The surface that this binder covers on VSAL_I2591, a UPF0231 protein from Aliivibrio salmonicida, centres on an exposed strand edge, with hydrophobic side chains along it and acidic loops at either end. The binder is a 90-residue minibinder. All the structures and binding effects here were computed rather than measured, and they may be mistaken.

Target sequence: MDYEFKKNTLDGTYHANFSMGHEAMGRWLVEDVAKDTELLAELYKQIAAVKNTQDEWKLSGKVMTLVLTDQEVIVQENALFENSEEEFEEDIHIYDDECISVCGLEDFETMLQSWEAFIRRF

Starting binder sequence: SPPVINAEVDVDLRRVGRVKKGKLRLFLMITYENLKGKKKVIYVIINIRLDKDDDIDKDGIRTFVFTQTFIDKDDGKTYILNLTIRVLMN

Predicted starting complex, target first:
């Protein structure tokens, strides 16, 4: 997962360009995390809490939901959670990269550190 | 006939920590090239039941086969995903 952060000098907005398959991660980062330093601190705390465990931590945002586990981090549209736990049947669901993004936990933490450093460049 | 994407995934349950109550959920990122030559990505969520002992082969492997269609938004064409998942049971 590769990314580049930019500030639009005309309107002061922040933008993130993510590598193929990770656009949803970039939208979540810019829209739901943004400059929320309290959320960043909570994210780091929860990243440490799920390491070497079988625990899962979820955060529901405006459009996207974040799921943290020791193995991977998932960002997906809120609508994708509607059917997940009522009845477990063998099934398959296919989503384009606008709806979901998956990366490793270490890559996610590194990305957050890079975003925090970028927004703090004041 | 629609273009076909064949994918095979091997899972070793002794190494995977996300089996709960005989259930396994997999998240896959599959890359492919569409008919316009563009590299594309789909995400696949698969739910598997492991609480039945049927169809375990002599090597302790269970095989699950899924066939599903999707539409590539860039070329407007239908694609077939053939997904084979081989699970090494403990």
């Amino acid at each position: 997962m590769d990314y580049e952060f930019k500030k639009n000098t005309l309107d002061g907005t922040y933008h993130a360009n993510f590598s193929m398959g990770h656009e949803a991660m970039g939208r979540w980062l810019v829209e739901d995390v943004a400059k929320d330093t309290e959320l960043l601190a909570e994210l780091y705390k929860q990243i440490a809490a799920v390491k070497n465990t079988q625990d899962e931590w979820k955060l529901s945002g405006k459009v996207m939901t974040l799921v943290l586990t020791d193995q991977e981090v998932i960002v997906q549209e809120n609508a994708l959670f509607e059917n997940s736990e009522e009845e477990f049947e063998e099934d398959i669901h296919i989503y384009d990269d606008e709806c979901i993004s998956v990366c490793g936990l270490e890559d996610f933490e590194t990305m957050l550190q890079s975003w925090e450093a970028f927004i703090r460049r004041f | 006939s629609p273009p076909v994407i064949n994918a095979e995934v091997d899972v070793d349950l002794r190494r995977v920590g996300r089996v709960k109550k005989g259930k396994l959920r997999l998240f896959l990122m599959i890359t492919y090239e569409n008919l316009k030559g563009k590299k594309k990505v789909i995400y696949v969520i698969i739910n598997i039941r492991l609480d039945k002992d049927d169809d375990i082969d002599k090597d302790g492997i269970r095989t699950f086969v899924f066939t599903q269609t999707f539409i590539d938004k860039d070329d407007g064409k239908t694609y077939i995903l053939n997904l084979t998942i081989r699970v090494l049971m403990n």

In the starting model, binder strand 3 paired with that edge, its Tyr43, Ile45 and Asn47 making backbone hydrogen bonds to target Tyr95, His93 and Asp91. Side chains from binder strands 3 to 5 covered target Ile92 and Ile94. Each design was built on the best one so far, the parent, and its substitutions were carried forward only if it became the new parent.

The Leu24Met design was predicted to bind as strongly as the parent, the starting sequence. This strand 2 leucine had only grazed target Phe88, and methionine found no lasting contact, so little seemed at stake.

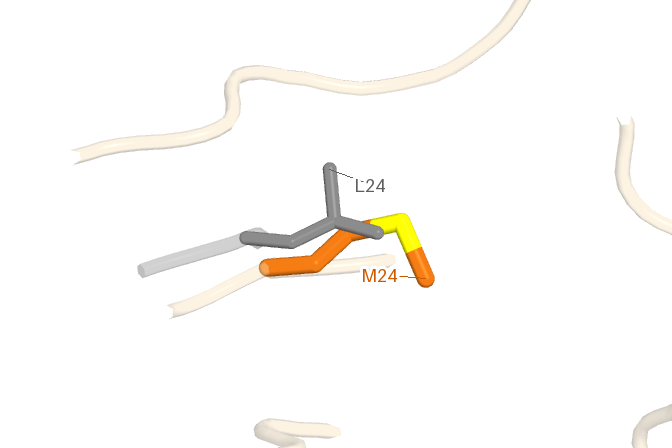
Leu24Met, with no target residue near enough to draw; close-ups show the old side chain in gray, the new in orange and target residues in blue. Dashes in these pictures mark polar contacts in a single prediction; the description keeps to bonds found in a majority of the models.

For Ile46Arg/Ile48Val/Arg49His, predicted binding was weaker than the parent's. Binder Ile46 had rested on target Ile92, and binder Arg49 on target Phe88 and Glu90, which binder Ile48 only brushed. The design could not be placed reliably on the target. A charge beside target Ile92 may have been costly, but the three substitutions were not separated.

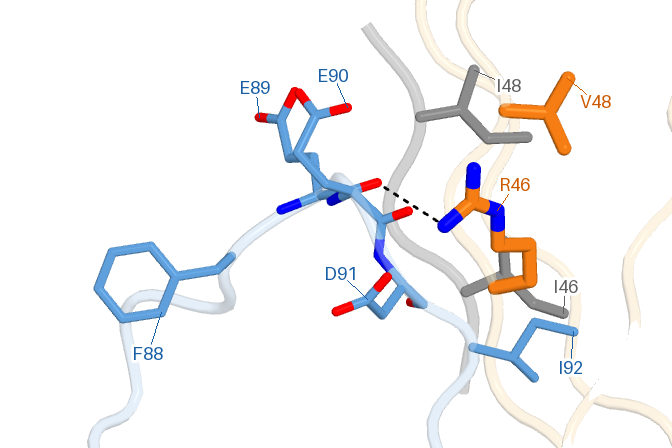
Ile46Arg and Ile48Val beside target Phe88 through Ile92.

The computed outcome for Gln68Ile, set against the parent, was a wash. From strand 4, isoleucine lay against target Ile92 and Ile94 just as glutamine had, and its greater hydrophobicity brought no evident reward.

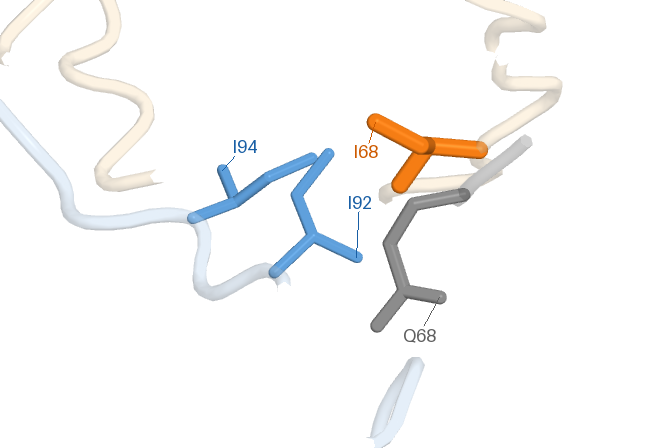
Gln68Ile with target Ile92 and Ile94.

Take Lys40Arg/Arg49Lys, which left predicted binding unchanged. Binder Lys49 kept arginine's packing against target Phe88 and Glu90 and its backbone hydrogen bond to the latter. Binder position 40 lost only a glancing touch on target Met20, and both swaps preserved the charge.

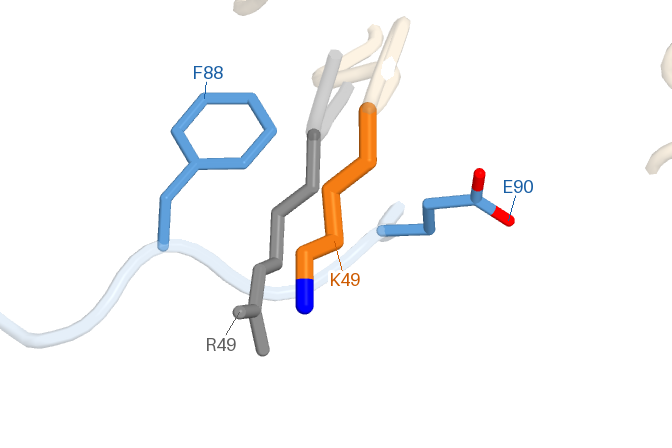
Arg49Lys with target Phe88 and Glu90.

With Thr31Val/Ile46Ala/Arg49Lys, the modelled complex seemed just as tightly bound. Binder Val31 gained a hydrophobic contact with target Met20, while binder Ala46 largely withdrew from target Ile92. Binder Lys49 held the backbone bond to target Glu90. Small gains and losses may have cancelled.

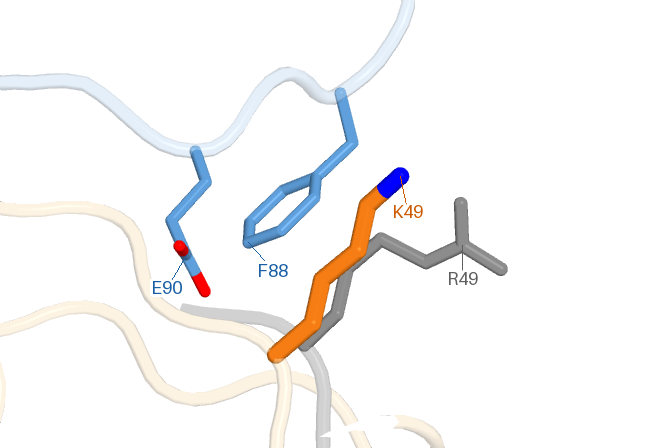
Arg49Lys beside target Phe88 and Glu90.

Incorporating Arg49Thr was not expected to alter affinity. Threonine gave up the packing against target Phe88 and Glu90 but retained the backbone bond to that glutamate, suggesting that a long, positive side chain was dispensable here.

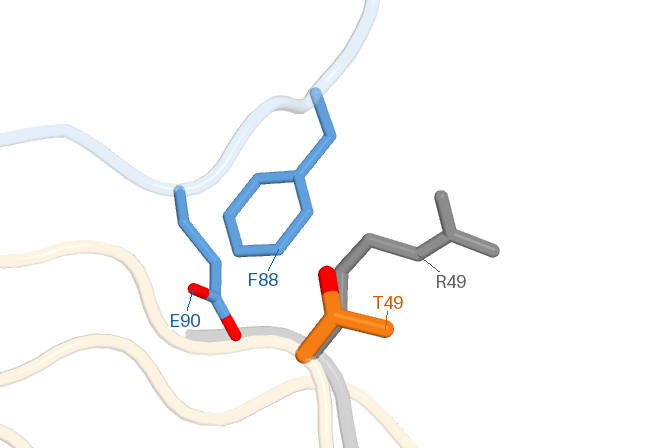
Arg49Thr with target Phe88 and Glu90.

The Val16Phe/Ile46Ala/Gln68Ser design was computed to bind about as well as the parent. Binder Phe16 just reached target Gln54, binder Ala46 again only skimmed target Ile92, and binder Ser68 kept target Ile92 but lost Ile94. A new salt bridge from binder Lys52 to target Glu90 may have offset the thinner packing.

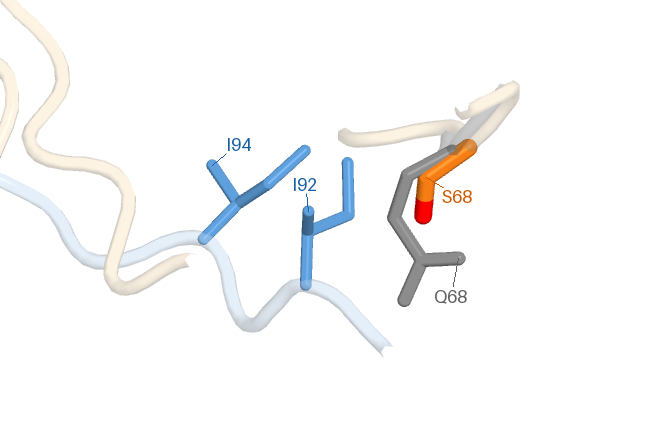
Gln68Ser with target Ile92 and Ile94.

For Arg18Asn/Ile45Met, predicted binding was on par with the parent's. Binder loop position 18 traded a salt bridge with target Glu72 for contact with target Gln71. Binder position 45 shifted its packing from target Tyr95 to His93 and kept its backbone bond, so the strand pairing survived.

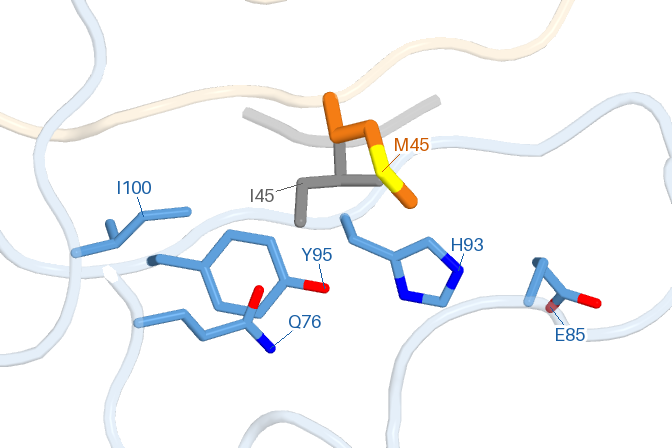
Ile45Met among target Gln76, Glu85, His93, Tyr95 and Ile100.

The predicted result for Gln68Val was neither gain nor loss. Valine, a good strand former, still reached target Ile92 and Ile94, but like isoleucine it only reproduced contacts that glutamine already made.

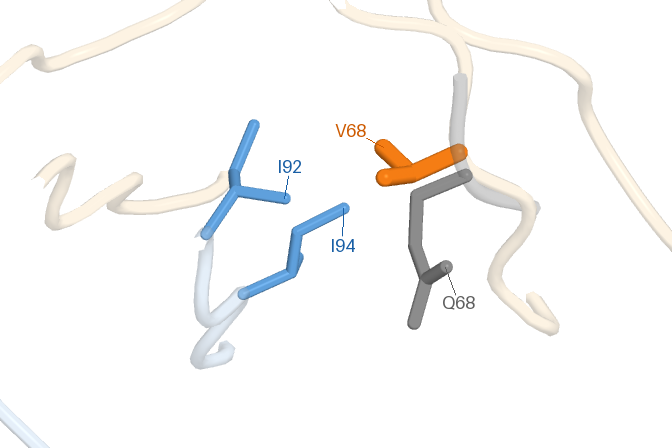
Gln68Val with target Ile92 and Ile94.

Consider Val41Lys/Arg49Phe/Gln68Leu, which hurt predicted binding severely. No trustworthy bound arrangement emerged, so only the old contacts offer clues. Binder Val41 had sat against target Met20, Gly21 and Asp97, where a long, charged lysine might fit poorly. Binder positions 49 and 68 had accepted other residues, which casts suspicion on the lysine without clearing the phenylalanine or leucine.

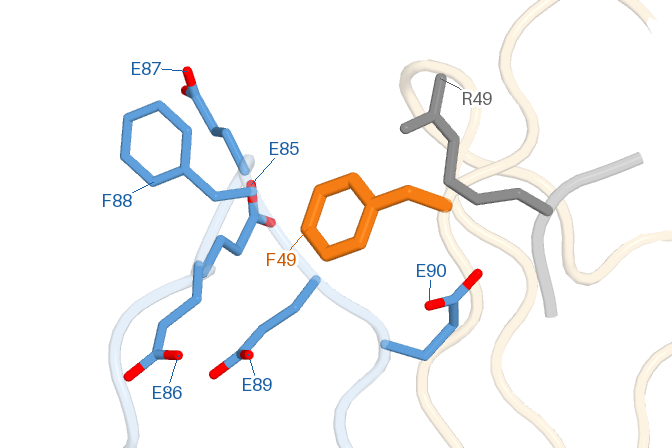
Arg49Phe alongside target Glu85 through Glu90.

With Ile48Leu/Asp59Asn/Gln68Glu, the predicted complex looked no tighter or looser. Binder Glu68 kept target Ile92 and lost Ile94, as serine had. Binder Leu48 only brushed target Glu90, and binder position 59 had no steady contact before or after.

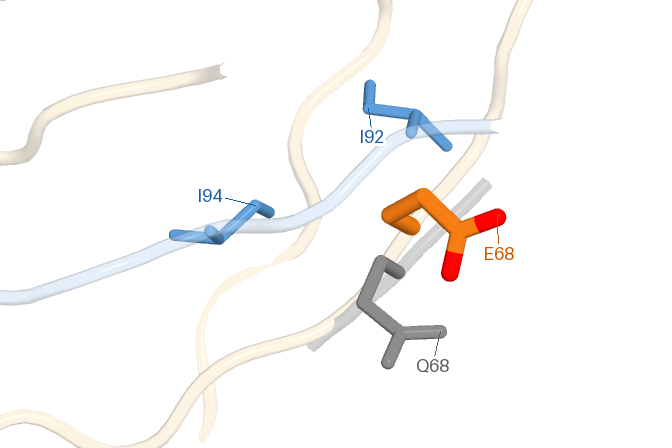
Gln68Glu with target Ile92 and Ile94.

Introducing Lys23Val/Ile42Trp was predicted to leave affinity where it was. Binder Val23 still met target Phe88, and binder Trp42 extended beyond target Ile94 to Tyr95 and Asp96. Meanwhile binder Asn47 and Arg49 lost their packing against target Phe88, perhaps cancelling any benefit from the larger ring.

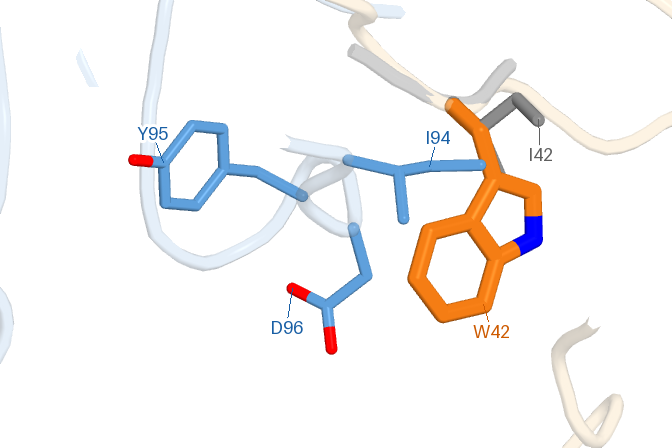
Ile42Trp with target Ile94, Tyr95 and Asp96.

The Gly17Arg/Ile48Leu design was predicted to bind slightly more strongly than the parent, and replaced it. Where glycine had scarcely reached target Gln54, binder Arg17 lay against it and formed a salt bridge with target Asp70. Nearby, the backbone of binder Arg15 gained a hydrogen bond to target Gln71. Binder Leu48 stayed marginal, so the contacts pointed to the loop, though neither substitution was tried alone.

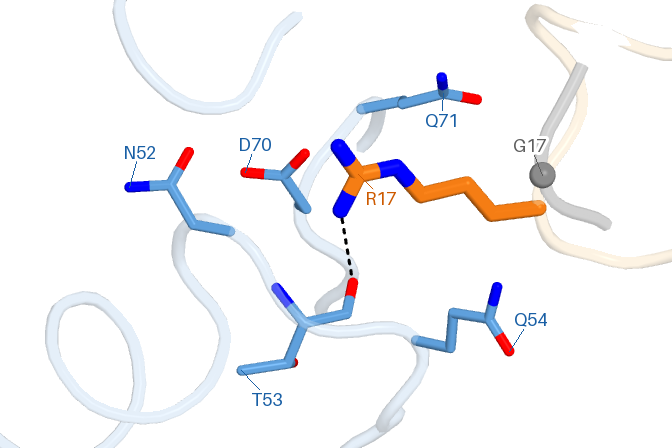
Gly17Arg with target Asn52, Thr53, Gln54, Asp70 and Gln71.

For Arg17Gly/Arg49Lys, computed binding matched that of the new parent. Restoring glycine removed the salt bridge to target Asp70, while binder Lys49 bonded to the backbone of target Phe88 and touched target Glu89. Either the lysine compensated or binder Arg17 had contributed little.

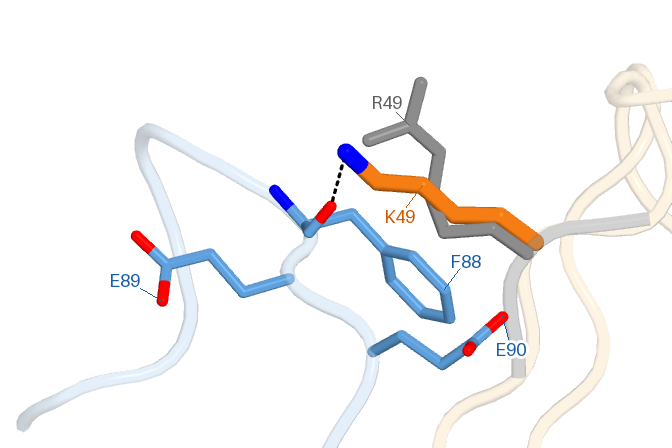
Arg49Lys with target Phe88, Glu89 and Glu90.

Against the parent, Met29His/Tyr43Leu/Asn47His came out even in predicted binding. Binder Leu43 kept the backbone pairing and its packing against target Ile100 and Val102, but lost tyrosine's other contacts, including the hydrogen bond to target Gly21. Binder His29 settled against target Gly21 and Val102, possibly filling in, and binder His47 preserved asparagine's contacts.

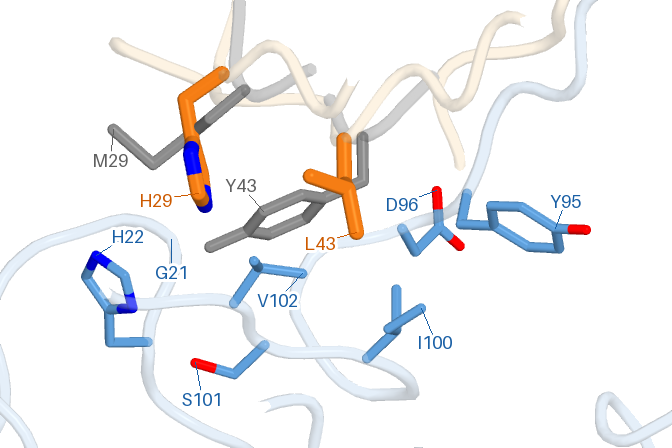
Tyr43Leu and Met29His with target residues including Gly21, Tyr95, Ile100 and Val102.

Now take Ile46Ala alone, which helped predicted binding and gave the next parent. Alanine surrendered most of isoleucine's contact with target Ile92, but binder Leu83 now reached that residue, and binder Ile45 reached target Ile100. Removing bulk may have let the neighbours settle closer. The same substitution had brought no gain in two combinations on the earlier parent, so its value apparently depended on context.

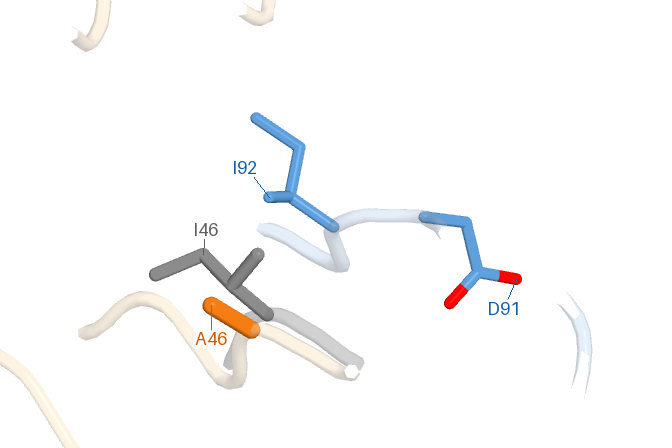
Ile46Ala with target Asp91 and Ile92.

With Arg17Asn/Ile45Met/Phe64Asn, the modelled complex seemed as tight as the parent's. Binder Asn17 replaced the salt bridge with hydrogen bonds to target Thr53, Asp70 and Gln71. Binder Met45 exchanged packing against target Tyr95 and Ile100 for Phe81 and His93, and binder Asn64 nearly let go of target Glu90. The contacts were rearranged with no apparent profit.

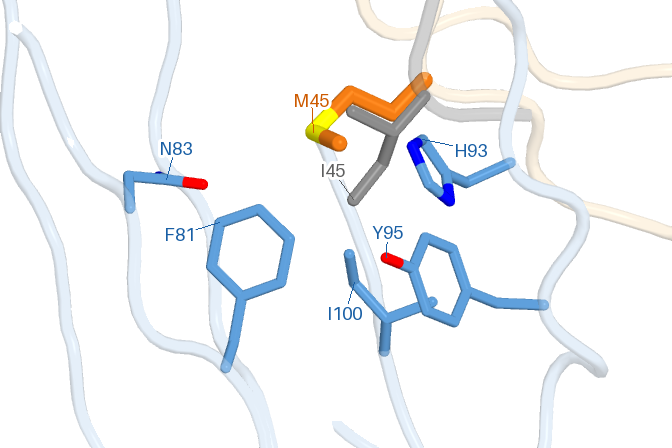
Ile45Met among target Phe81, Asn83, His93, Tyr95 and Ile100.

Adding Lys40Arg by itself was not expected to change affinity. Either side chain only grazed target Met20, consistent with a position on the fringe of the interface.

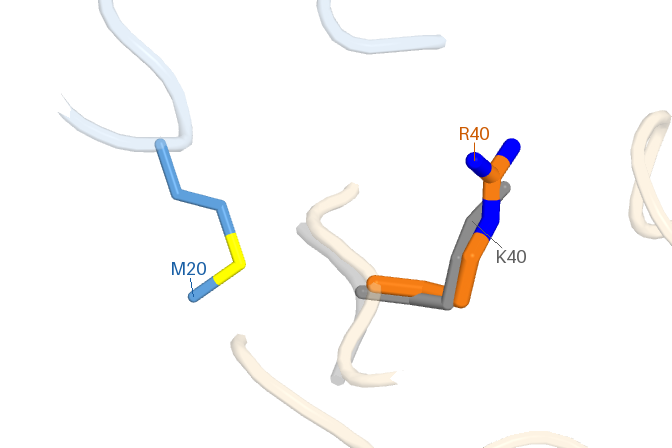
Lys40Arg with target Met20.

The Phe27Ile/Lys40Arg/Arg49Lys design was predicted to bind more strongly than the parent, and was kept. Binder Ile27 met target Ile74 as phenylalanine had, binder Arg40 stayed peripheral, and binder Lys49 added contact with target Glu89. Binder Arg17 lost its salt bridge. The two charge-preserving swaps had been neutral together on the starting sequence, which hints at Phe27Ile, but it was never isolated and the contacts do not clearly explain the gain.

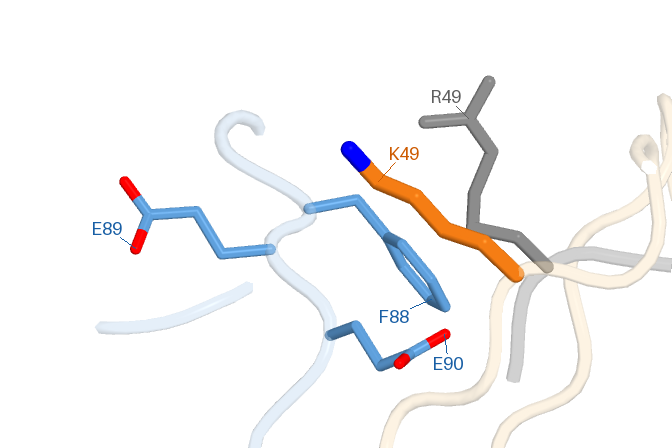
Arg49Lys beside target Phe88, Glu89 and Glu90.

That design was the best overall, carrying Gly17Arg/Phe27Ile/Lys40Arg/Ile46Ala/Ile48Leu/Arg49Lys. Its predicted binding was far better than that of the start, with moderate confidence in the modelled interface.

Final binder sequence: SPPVINAEVDVDLRRVRRVKKGKLRLILMITYENLKGKKRVIYVIANLKLDKDDDIDKDGIRTFVFTQTFIDKDDGKTYILNLTIRVLMN

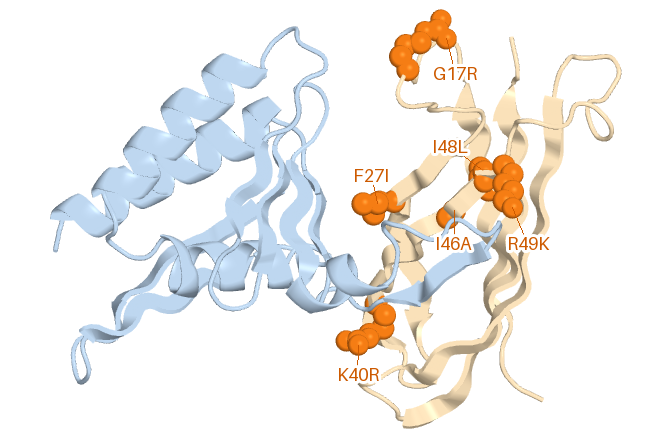
The final complex, with the target in pale blue, the binder in pale orange and side chains that differ from the start as orange spheres.

On this target, the predictions favor a binder strand paired with the exposed edge through the backbones of positions 43, 45, 47 and 49. Those side chains had some latitude, with Tyr43, Ile45, Asn47 and Lys49 in the best design. Around the pairing, the favored binder offers mostly hydrophobic cover: its Val44, Phe66 and Leu83 over target Ile92, its Ile42, Phe70 and Leu81 over target Ile94, its Val41 against target Met20 and Gly21, and its Ile27 against target Ile74. Several of these were never varied, so their roles rest on modelled contacts alone. A small alanine was preferred at binder position 46 in the later background, while the case for arginine at 17 was weak.

The predictions gave no reward for extra hydrophobicity at binder position 68, or for the design with extra bulk at 42. They argue against the combinations that put a long, positive side chain at binder position 41 or 46. Although neither charge was tested alone, the likely lesson is that even on this acidic target, such residues belong at the rim, away from the hydrophobic packing along the paired strand.